The target is a putative ATP-dependent zinc protease domain-containing protein from Legionella, modelled with this sequence: MSLRSFLIVVSSLFLGCSMAANQKIIYGYVEKATLVDKNMILSAKLDTGAKSASLSAVDIHEIEEDGKAYLRFKVPGKEGEVEFTCEYVGKVKIKVRAGEHLSLQHHVEPIKRPVVKIDIKIGDKIRTIPVNLTNRKRFNYPLLLGRDAIIAFDGLIDPQHAFLIKTEKVEKK

The starting design is a 75-residue minibinder: ENENNYGEPQIDEEGRFYYYEYLAPEEELSLRETPEERRIEEEFIAFARELSDAGILADTPEARRMFEARRRAAQ

Predicted structure:
């Protein structure tokens, strides 16, 4: 009896019809993000506990050009403030959860923040993100990206790591 | 299924859209900080920037221990 056997191997055809193409990108809980208009690089917290994105801004002024509303504002950075003019798309009214404070704050009105659209780049991906504007100097990161922004970037968050995405992917052809 | 946006978009008196949202988790937590806790956290933020400038990951238990040791030595 020969030890050499011909095995008819079942087809190596990959019938991955049930496997959808995976376009998700794994981000750290903090990443470098670029505000594209001014090439301004910030550290962004990717926070699944928040719905909306928020960008640190001061000196916010409304302007109108050609019947369209814009906001002009300054984003604080390591080397000074950078001025932006972005399309004004609405407001967010921030509620404090009922029963969270038994204090004397029952007279506090909802916090209001204007919302603009701004182009944000993380790695090779650019997305137009609605961000609310508020002064965030009291927090570690000037840019917070919530669930809506993470979804727009096709992201999954690795809570164990930061800065997984390299920002030096330049033209290599 | 759709957006877990608890408030529906509405229009204000100026014709602009608005909606309601809760504070982000870090913002909600900051409502509970005492002034001294806030001041200490701001000191840590400055220290963390020094670490990041040196290429050291600043959001770790070790970075907190380094900060506390530096803080104690300065007193």
């Amino acid at each position: 009896m020969s030890l050499r056997s011909f095995l008819i191997v079942v087809s190596s055809l990959f019938l991955g019809c049930s496997m959808a193409a995976n376009q998700k990108i794994i981000y750290g809980y903090v990443e470098k993000a670029t505000l594209v208009d001014k090439n301004m690089i910030l550290s962004a917290k990717l926070d699944t506990g928040a719905k909306s994105a928020s960008l640190s801004a001061v000196d916010i002024h409304e302007i109108e050009e050609d019947g369209k509303a814009y906001l002009r504002f300054k984003v604080p950075g390591k080397e000074g403030e950078v001025e932006f003019t972005c399309e004004y798309v609405g407001k967010v009214k921030i509620k404090v959860r009922a029963g969270e404070h038994l204090s004397l704050q029952h007279h506090v009105e909802p916090i209001k923040r204007p919302v603009v659209k701004i182009d944000i780049k993380i790695g090779d991906k650019i997305r137009t993100i609605p961000v609310n504007l508020t002064n965030r100097k009291r927090f570690n990161y000037p840019l917070l990206l919530g669930r809506d922004a993470i979804i727009a970037f096709d992201g999954l968050i690795d809570p164990q790591h930061a800065f997984l995405i390299k920002t030096e992917k330049v033209e290599k052809k | 299924e759709n957006e877990n946006n608890y408030g529906e978009p509405q229009i204000d008196e100026e014709g602009r859209f608005y909606y309601y949202e809760y504070l982000a988790p870090e913002e909600e937590l900051s409502l509970r900080e005492t002034p001294e806790e806030r001041r200490i956290e701001e000191e840590f933020i400055a220290f963390a920037r020094e670490l990041s400038d040196a290429g050291i990951l600043a959001d770790t238990p070790e970075a907190r221990r380094m900060f506390e040791a530096r803080r104690r030595a300065a007193q």

The site combines a strand, several loops and many lysines and arginines. The binder's second strand pairs with the target's backbone along Lys91, Lys93 and Lys95. Its first helix sits among target Lys45, Arg113, Arg136 and Phe139, while its second helix and the following loop run past target Asn140 toward Ala162. Every structure here, and every gain, loss or tie in binding, is computed rather than measured. Each trial edits the template, meaning the best design so far.

Consider Y18M. Does it raise, lower, or preserve predicted binding to the target? It lowers it sharply. In the template, Tyr18 sits on the pairing strand and rests against target Lys91 and Lys93. With methionine there, the binder cannot be placed on the target with confidence. A broad aromatic ring probably supports the long hydrocarbon stems of those lysines better than a thin, flexible side chain does.

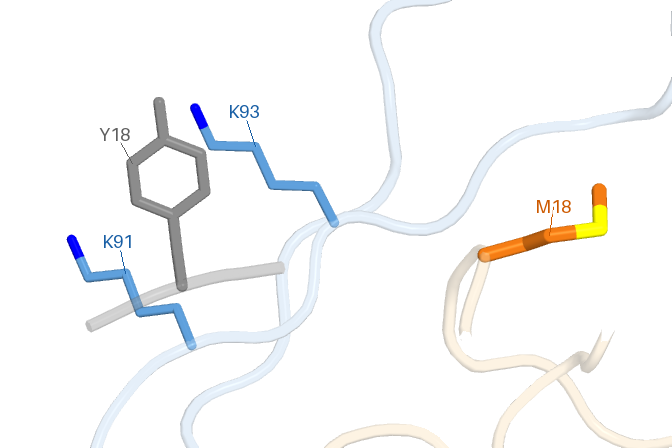
Y18M is laid onto the earlier design's pose, with the old side chain in gray, the new one in orange, and target Lys91 and Lys93 in blue. Only one of the repeated predictions is pictured each time, with dashes for its possible hydrogen bonds; the text counts only contacts that most of the models share.

Is the E42R variant a weaker or stronger partner for the target? Much stronger, the prediction says. Glu42, on the binder's second helix, has no steady contact with the target, whereas arginine reaches target Asn140. The pose shifts too: binder Ala24 meets target Leu144, and binder Glu26 gains hydrogen bonds to target Asp47 and Asn140 while letting go of Arg136 and Phe139. The benefit may owe as much to this reseating as to the arginine's own contact. E42R joins the template.

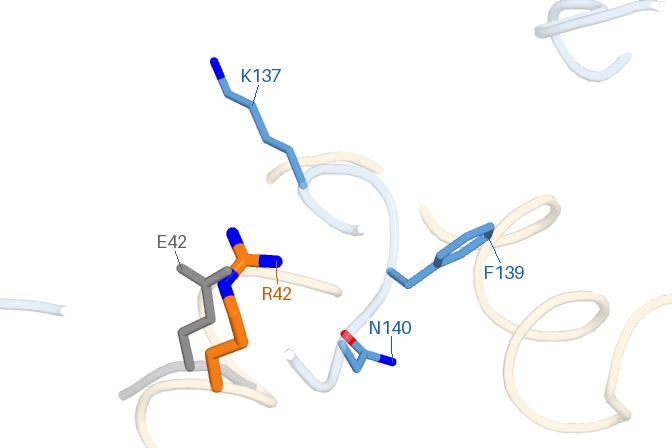
E42R is shown near target Lys137, Phe139 and Asn140, with the old binder laid onto the new pose.

Is the E21K+R32K variant predicted to be the better binder here? No, it is predicted to be far worse, and no reliable pose emerges. The template's Glu21 pairs with the backbone of target Lys93 and Lys95, touches Val92 and hydrogen-bonds to Ser52. Binder Arg32, on the first helix, has no steady partner in this template. Reversing the charge at position 21, against such a basic surface, is the likelier cause, though the edits are not tested separately.

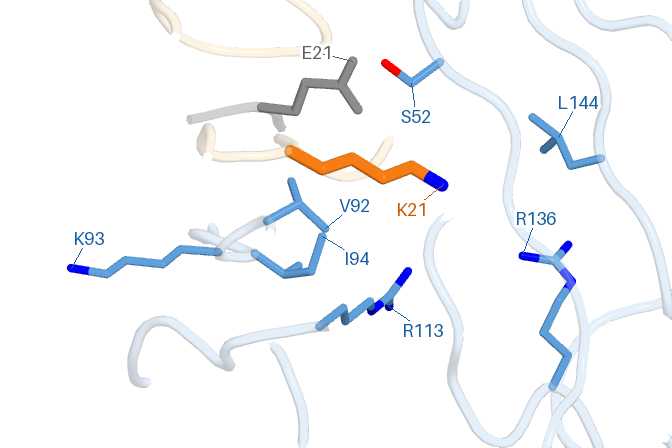
E21K is shown with target Ser52, Val92, Lys93, Arg113 and Arg136.

Consider Y19R+R49E. Does predicted binding rise, fall, or hold? It rises. Binder position 19 keeps its backbone pairing with target Lys91 and Lys93 but stops touching Val92. On the binder's second helix, Arg49 holds a positive charge close to target Lys32. Glutamate keeps the packing against target Lys32 and Phe163 and forms salt bridges to Lys32 and Lys78. Turning repulsion into attraction is a plausible explanation, but the result belongs to the pair, and both edits enter the template.

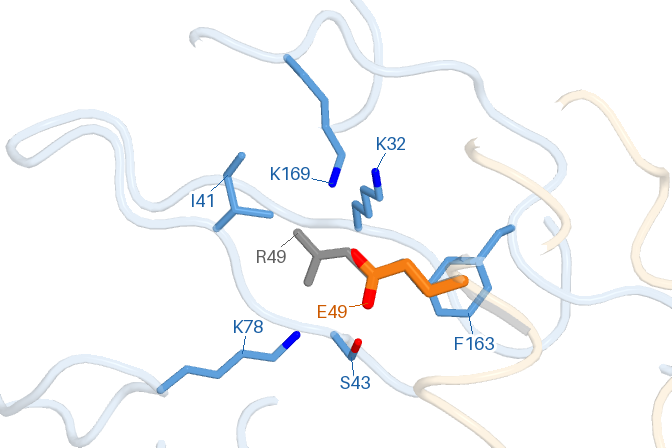
R49E is shown among target residues including Lys32, Lys78 and Phe163.

Is the D12T+Y22Q variant a weaker or stronger partner? Weaker, by the computed estimate. Asp12, on the binder's first strand, makes a salt bridge to target Lys91 that neutral threonine cannot. On the pairing strand, Tyr22 lies across target Lys95, Val96 and Arg97, while glutamine reaches only Arg97. Either loss could matter, and new contacts with target Val89 apparently fail to compensate.

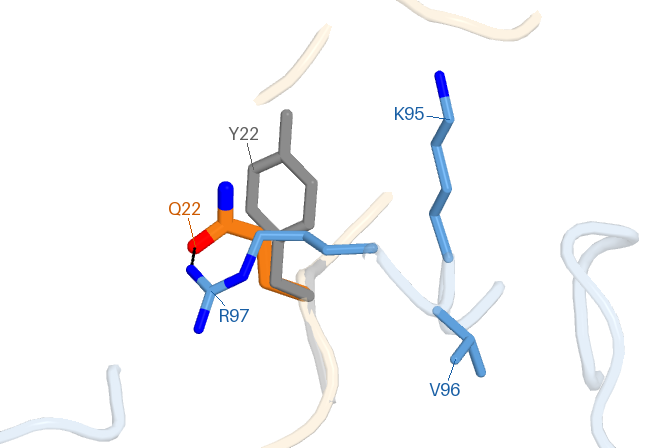
Y22Q is shown beside target Lys95, Val96 and Arg97.

Is the F17V+E33Q variant predicted to be the better binder? Yes, it is predicted better, and it becomes the template. The edited residues' contacts do not explain why. Binder position 17 still pairs with the backbone of target Lys91, and position 33, in the loop after the first helix, still hydrogen-bonds to target Asn140. Elsewhere, binder Leu23 and Leu57 gain contact with target Val96 and Leu164, respectively, while other contacts disappear.

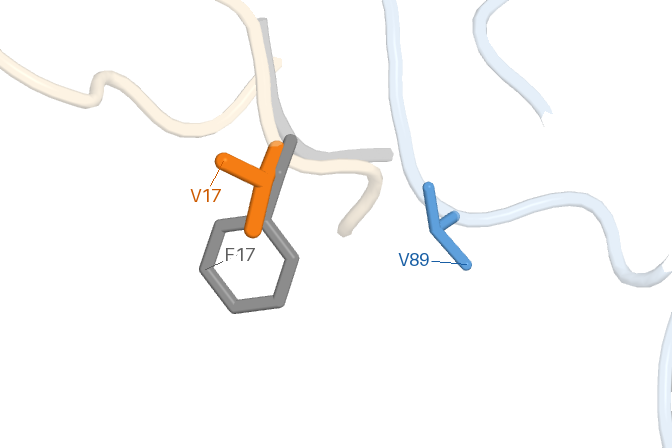
F17V is shown next to target Val89.

Consider Y18D. Does it raise, lower, or preserve modelled binding? It lowers it greatly. Aspartate on the pairing strand still touches target Lys93 but loses the tyrosine's contact with Lys91. An acid might seem a natural neighbor for lysines, yet both aspartate and methionine fare badly here, which suggests that the ring's shape and surface matter more than charge.

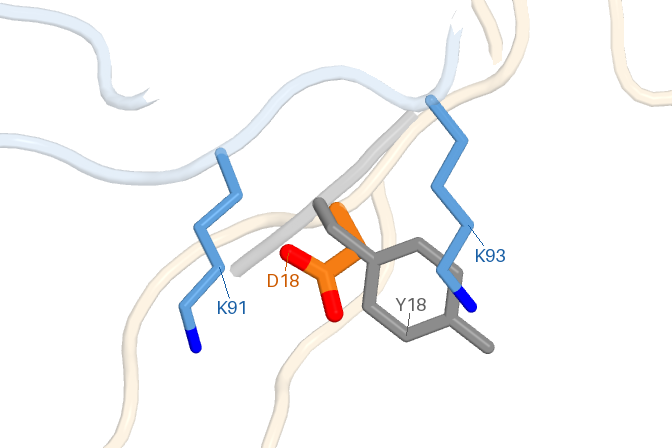
Y18D is shown with target Lys91 and Lys93.

Is the E26M+R38K variant a weaker or stronger partner for the target? Weaker, it appears from the prediction. Glu26, on the binder's first helix, forms a salt bridge to target Lys45, hydrogen-bonds to Asn140 and nestles against Tyr141 and Leu144. Methionine gives these up, although it still touches Lys45 and keeps the backbone hydrogen bond to target Asp47. On the second helix, Lys38 preserves the arginine's bond to the backbone of target Arg138. That points toward the lost acid without isolating it.

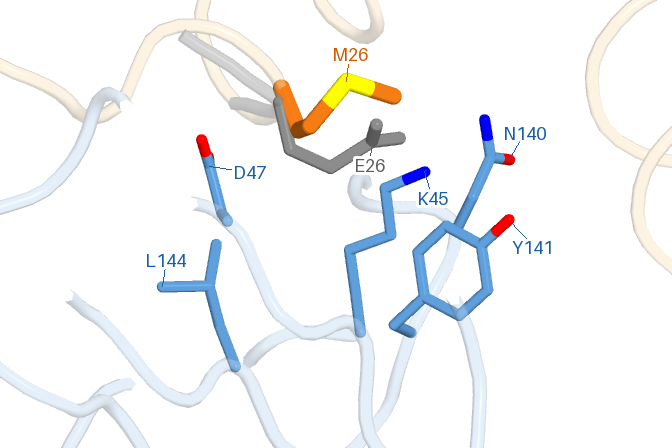
E26M is shown with target Lys45, Asp47, Asn140, Tyr141 and Leu144.

Is the E1D+D59P variant predicted to be the better binder here? No, it is predicted to be comparable, so the template stays. Shortening the binder's first residue removes a salt bridge to target Lys95, while proline at loop position 59 touches target Gln160 as aspartate does. A salt bridge at a presumably mobile chain end may be worth little.

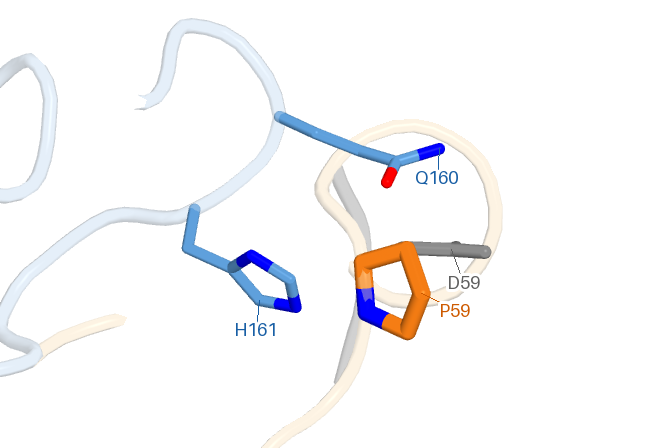
D59P is shown beside target Gln160 and His161.

Consider E1D+P25L. Does predicted binding go up, go down, or stay level? It goes down. Binder Asp1 again lacks the salt bridge to target Lys95, this time making a backbone hydrogen bond to it. Pro25 begins the binder's first helix against target Gly49 and Ala50, and leucine gains a backbone bond to Gly49 but loses Ala50. Since E1D also appears in the comparable variant, P25L is the likelier cause, perhaps because a compact, rigid proline suits the start of this helix.

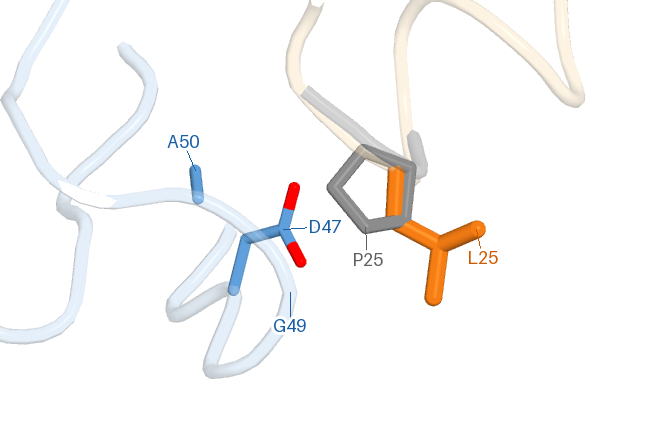
P25L is shown with target Asp47, Gly49 and Ala50.

Is the E21M+E27L variant a weaker or stronger partner? Far weaker in the prediction, which yields no trustworthy placement of the binder. In the template, Glu21 hydrogen-bonds to target Ser52, and Glu27, on the first helix, forms salt bridges with target Arg113 and Arg136. Hydrophobic side chains cannot stand in for those interactions, though this trial cannot divide the cost between them.

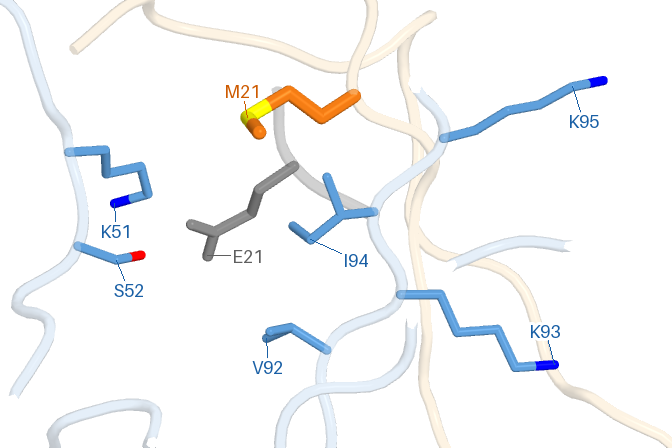
E21M is shown with target Lys51, Ser52 and the stretch from Val92 to Lys95.

Is the E27G variant predicted to be the better binder? No, it is predicted to be much worse. Glycine loses the salt bridges to target Arg113 and Arg136 and only grazes Phe139. The effect spreads to binder Glu26, which turns to target Arg136 and abandons its bonds to Lys45, Asp47 and Asn140. This single edit shows that position 27 matters, although glycine may loosen the helix as well as remove the charge.

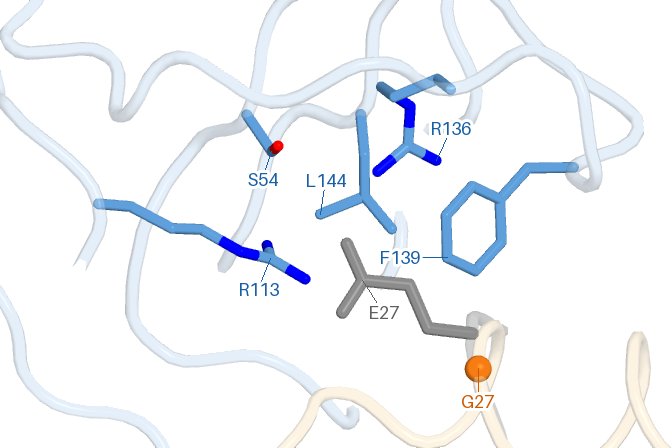
E27G is shown among target residues including Arg113, Arg136 and Phe139.

Consider Y6M+E27L. Does it raise, lower, or preserve computed binding? It lowers it steeply. Methionine at binder loop position 6 touches target Lys95, where the template's tyrosine has no steady contact. Binder Leu27 still leans on target Phe139 but cannot form salt bridges, and binder Glu26 again turns to target Arg136. Leucine is comfortable in helices, so the missing negative charge is the simplest explanation that fits every variant at position 27.

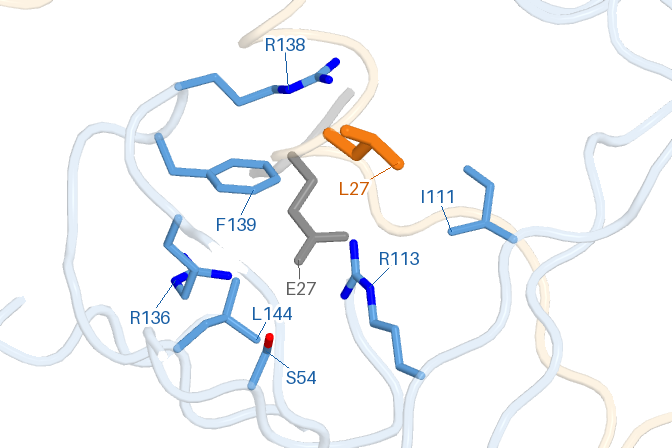
E27L is shown with target Ser54, Arg113, Arg136, Phe139 and their neighbors.

Is the L31P variant a weaker or stronger partner for the target? Weaker, as modelled. Leu31, late in the binder's first helix, fits against target Leu104, Arg138 and Phe139, and proline retains only Phe139. The smaller contact surface probably costs something, and proline, lacking a backbone NH, may also strain this end of the helix.

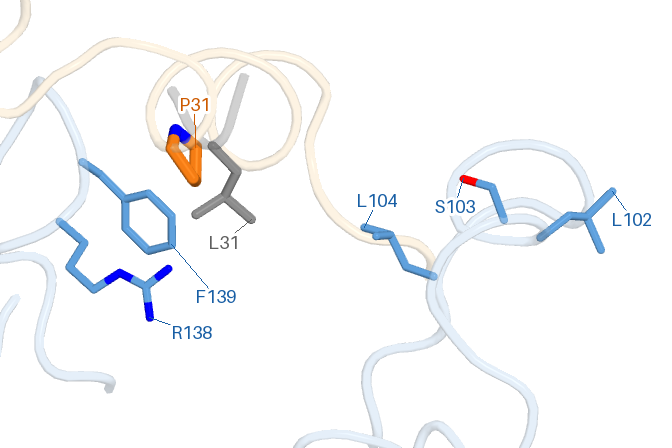
L31P is shown near target Leu104, Arg138 and Phe139.

Is the S52Y variant predicted to be the better binder here? No, it is predicted worse. Ser52, on the binder's second helix, touches target Phe163 and hydrogen-bonds to its backbone. Tyrosine stays against Phe163 and also reaches target Lys32 and Lys166, but bonds to the backbone of Thr167 instead. The wider reach does not pay, perhaps because a small residue lets the helix sit snugly against this loop.

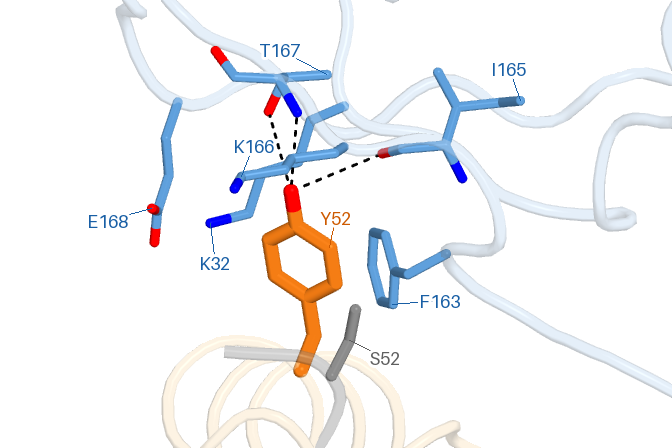
S52Y is shown with target Lys32, Phe163, Lys166 and Thr167.

Consider R19F+R42Q. Does predicted binding rise, fall, or hold? It falls a long way. Binder position 19 keeps its backbone pairing with target Lys91 and Lys93. Binder Gln42 keeps the arginine's hydrogen bond to the backbone of target Phe139 but no longer lies against Asn140, and hydrophobic contacts with target Val30, Leu104 and Leu164 are lost elsewhere. The E42R trial makes losing Arg42 the natural suspect, though R19F may contribute.

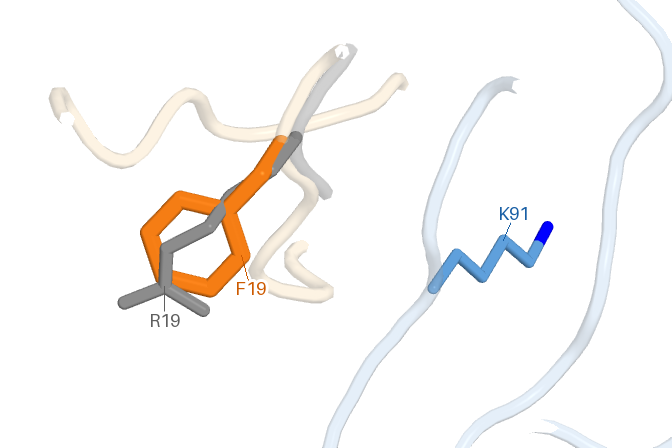
R19F is shown beside target Lys91.

The best design of the series carries F17V+Y19R+E33Q+E42R+R49E and is predicted to bind far better than the start, with a confidently modelled interface. Its sequence is: ENENNYGEPQIDEEGRVYRYEYLAPEEELSLRQTPEERRIEREFIAFAEELSDAGILADTPEARRMFEARRRAAQ

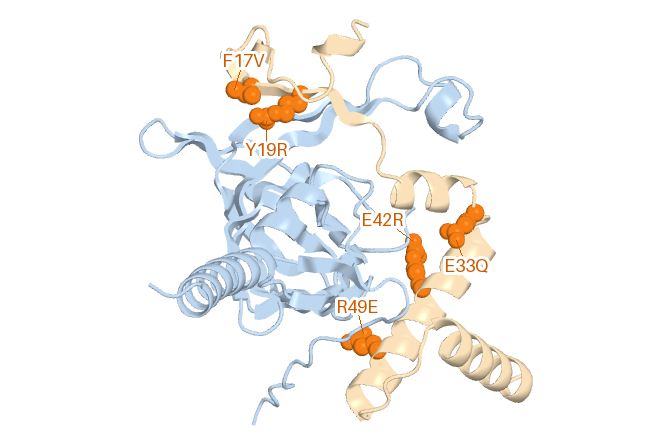
The whole final complex is shown with the target in pale blue, the binder in pale orange, and the side chains that differ from the start as orange spheres.

The predictions favor a binder that pairs a strand with target Lys91 through Lys95, with a tyrosine at binder position 18 lying against the lysines. They also favor glutamate at binder position 27, facing target Arg113 and Arg136, and arginine at 42, against target Asn140. Leucine at 31 suits the patch formed by target Leu104 and Phe139, and a small serine at 52 suits the loop at target Phe163. Paired edits give less direct support to acids at binder positions 12, 21, 26 and 49, which meet target Lys91, Ser52, Lys45 and Lys32, respectively, and to binder Tyr22 and Pro25.

The changes to avoid, by these predictions, are stripping acids from the first helix's contact face, putting proline late in that helix, shortening Arg42 and adding bulk at position 52. Nor does this basic target welcome an acid everywhere: the favored designs place negative charge where it has a specific partner and keep an aromatic ring where the lysines offer a surface to rest on.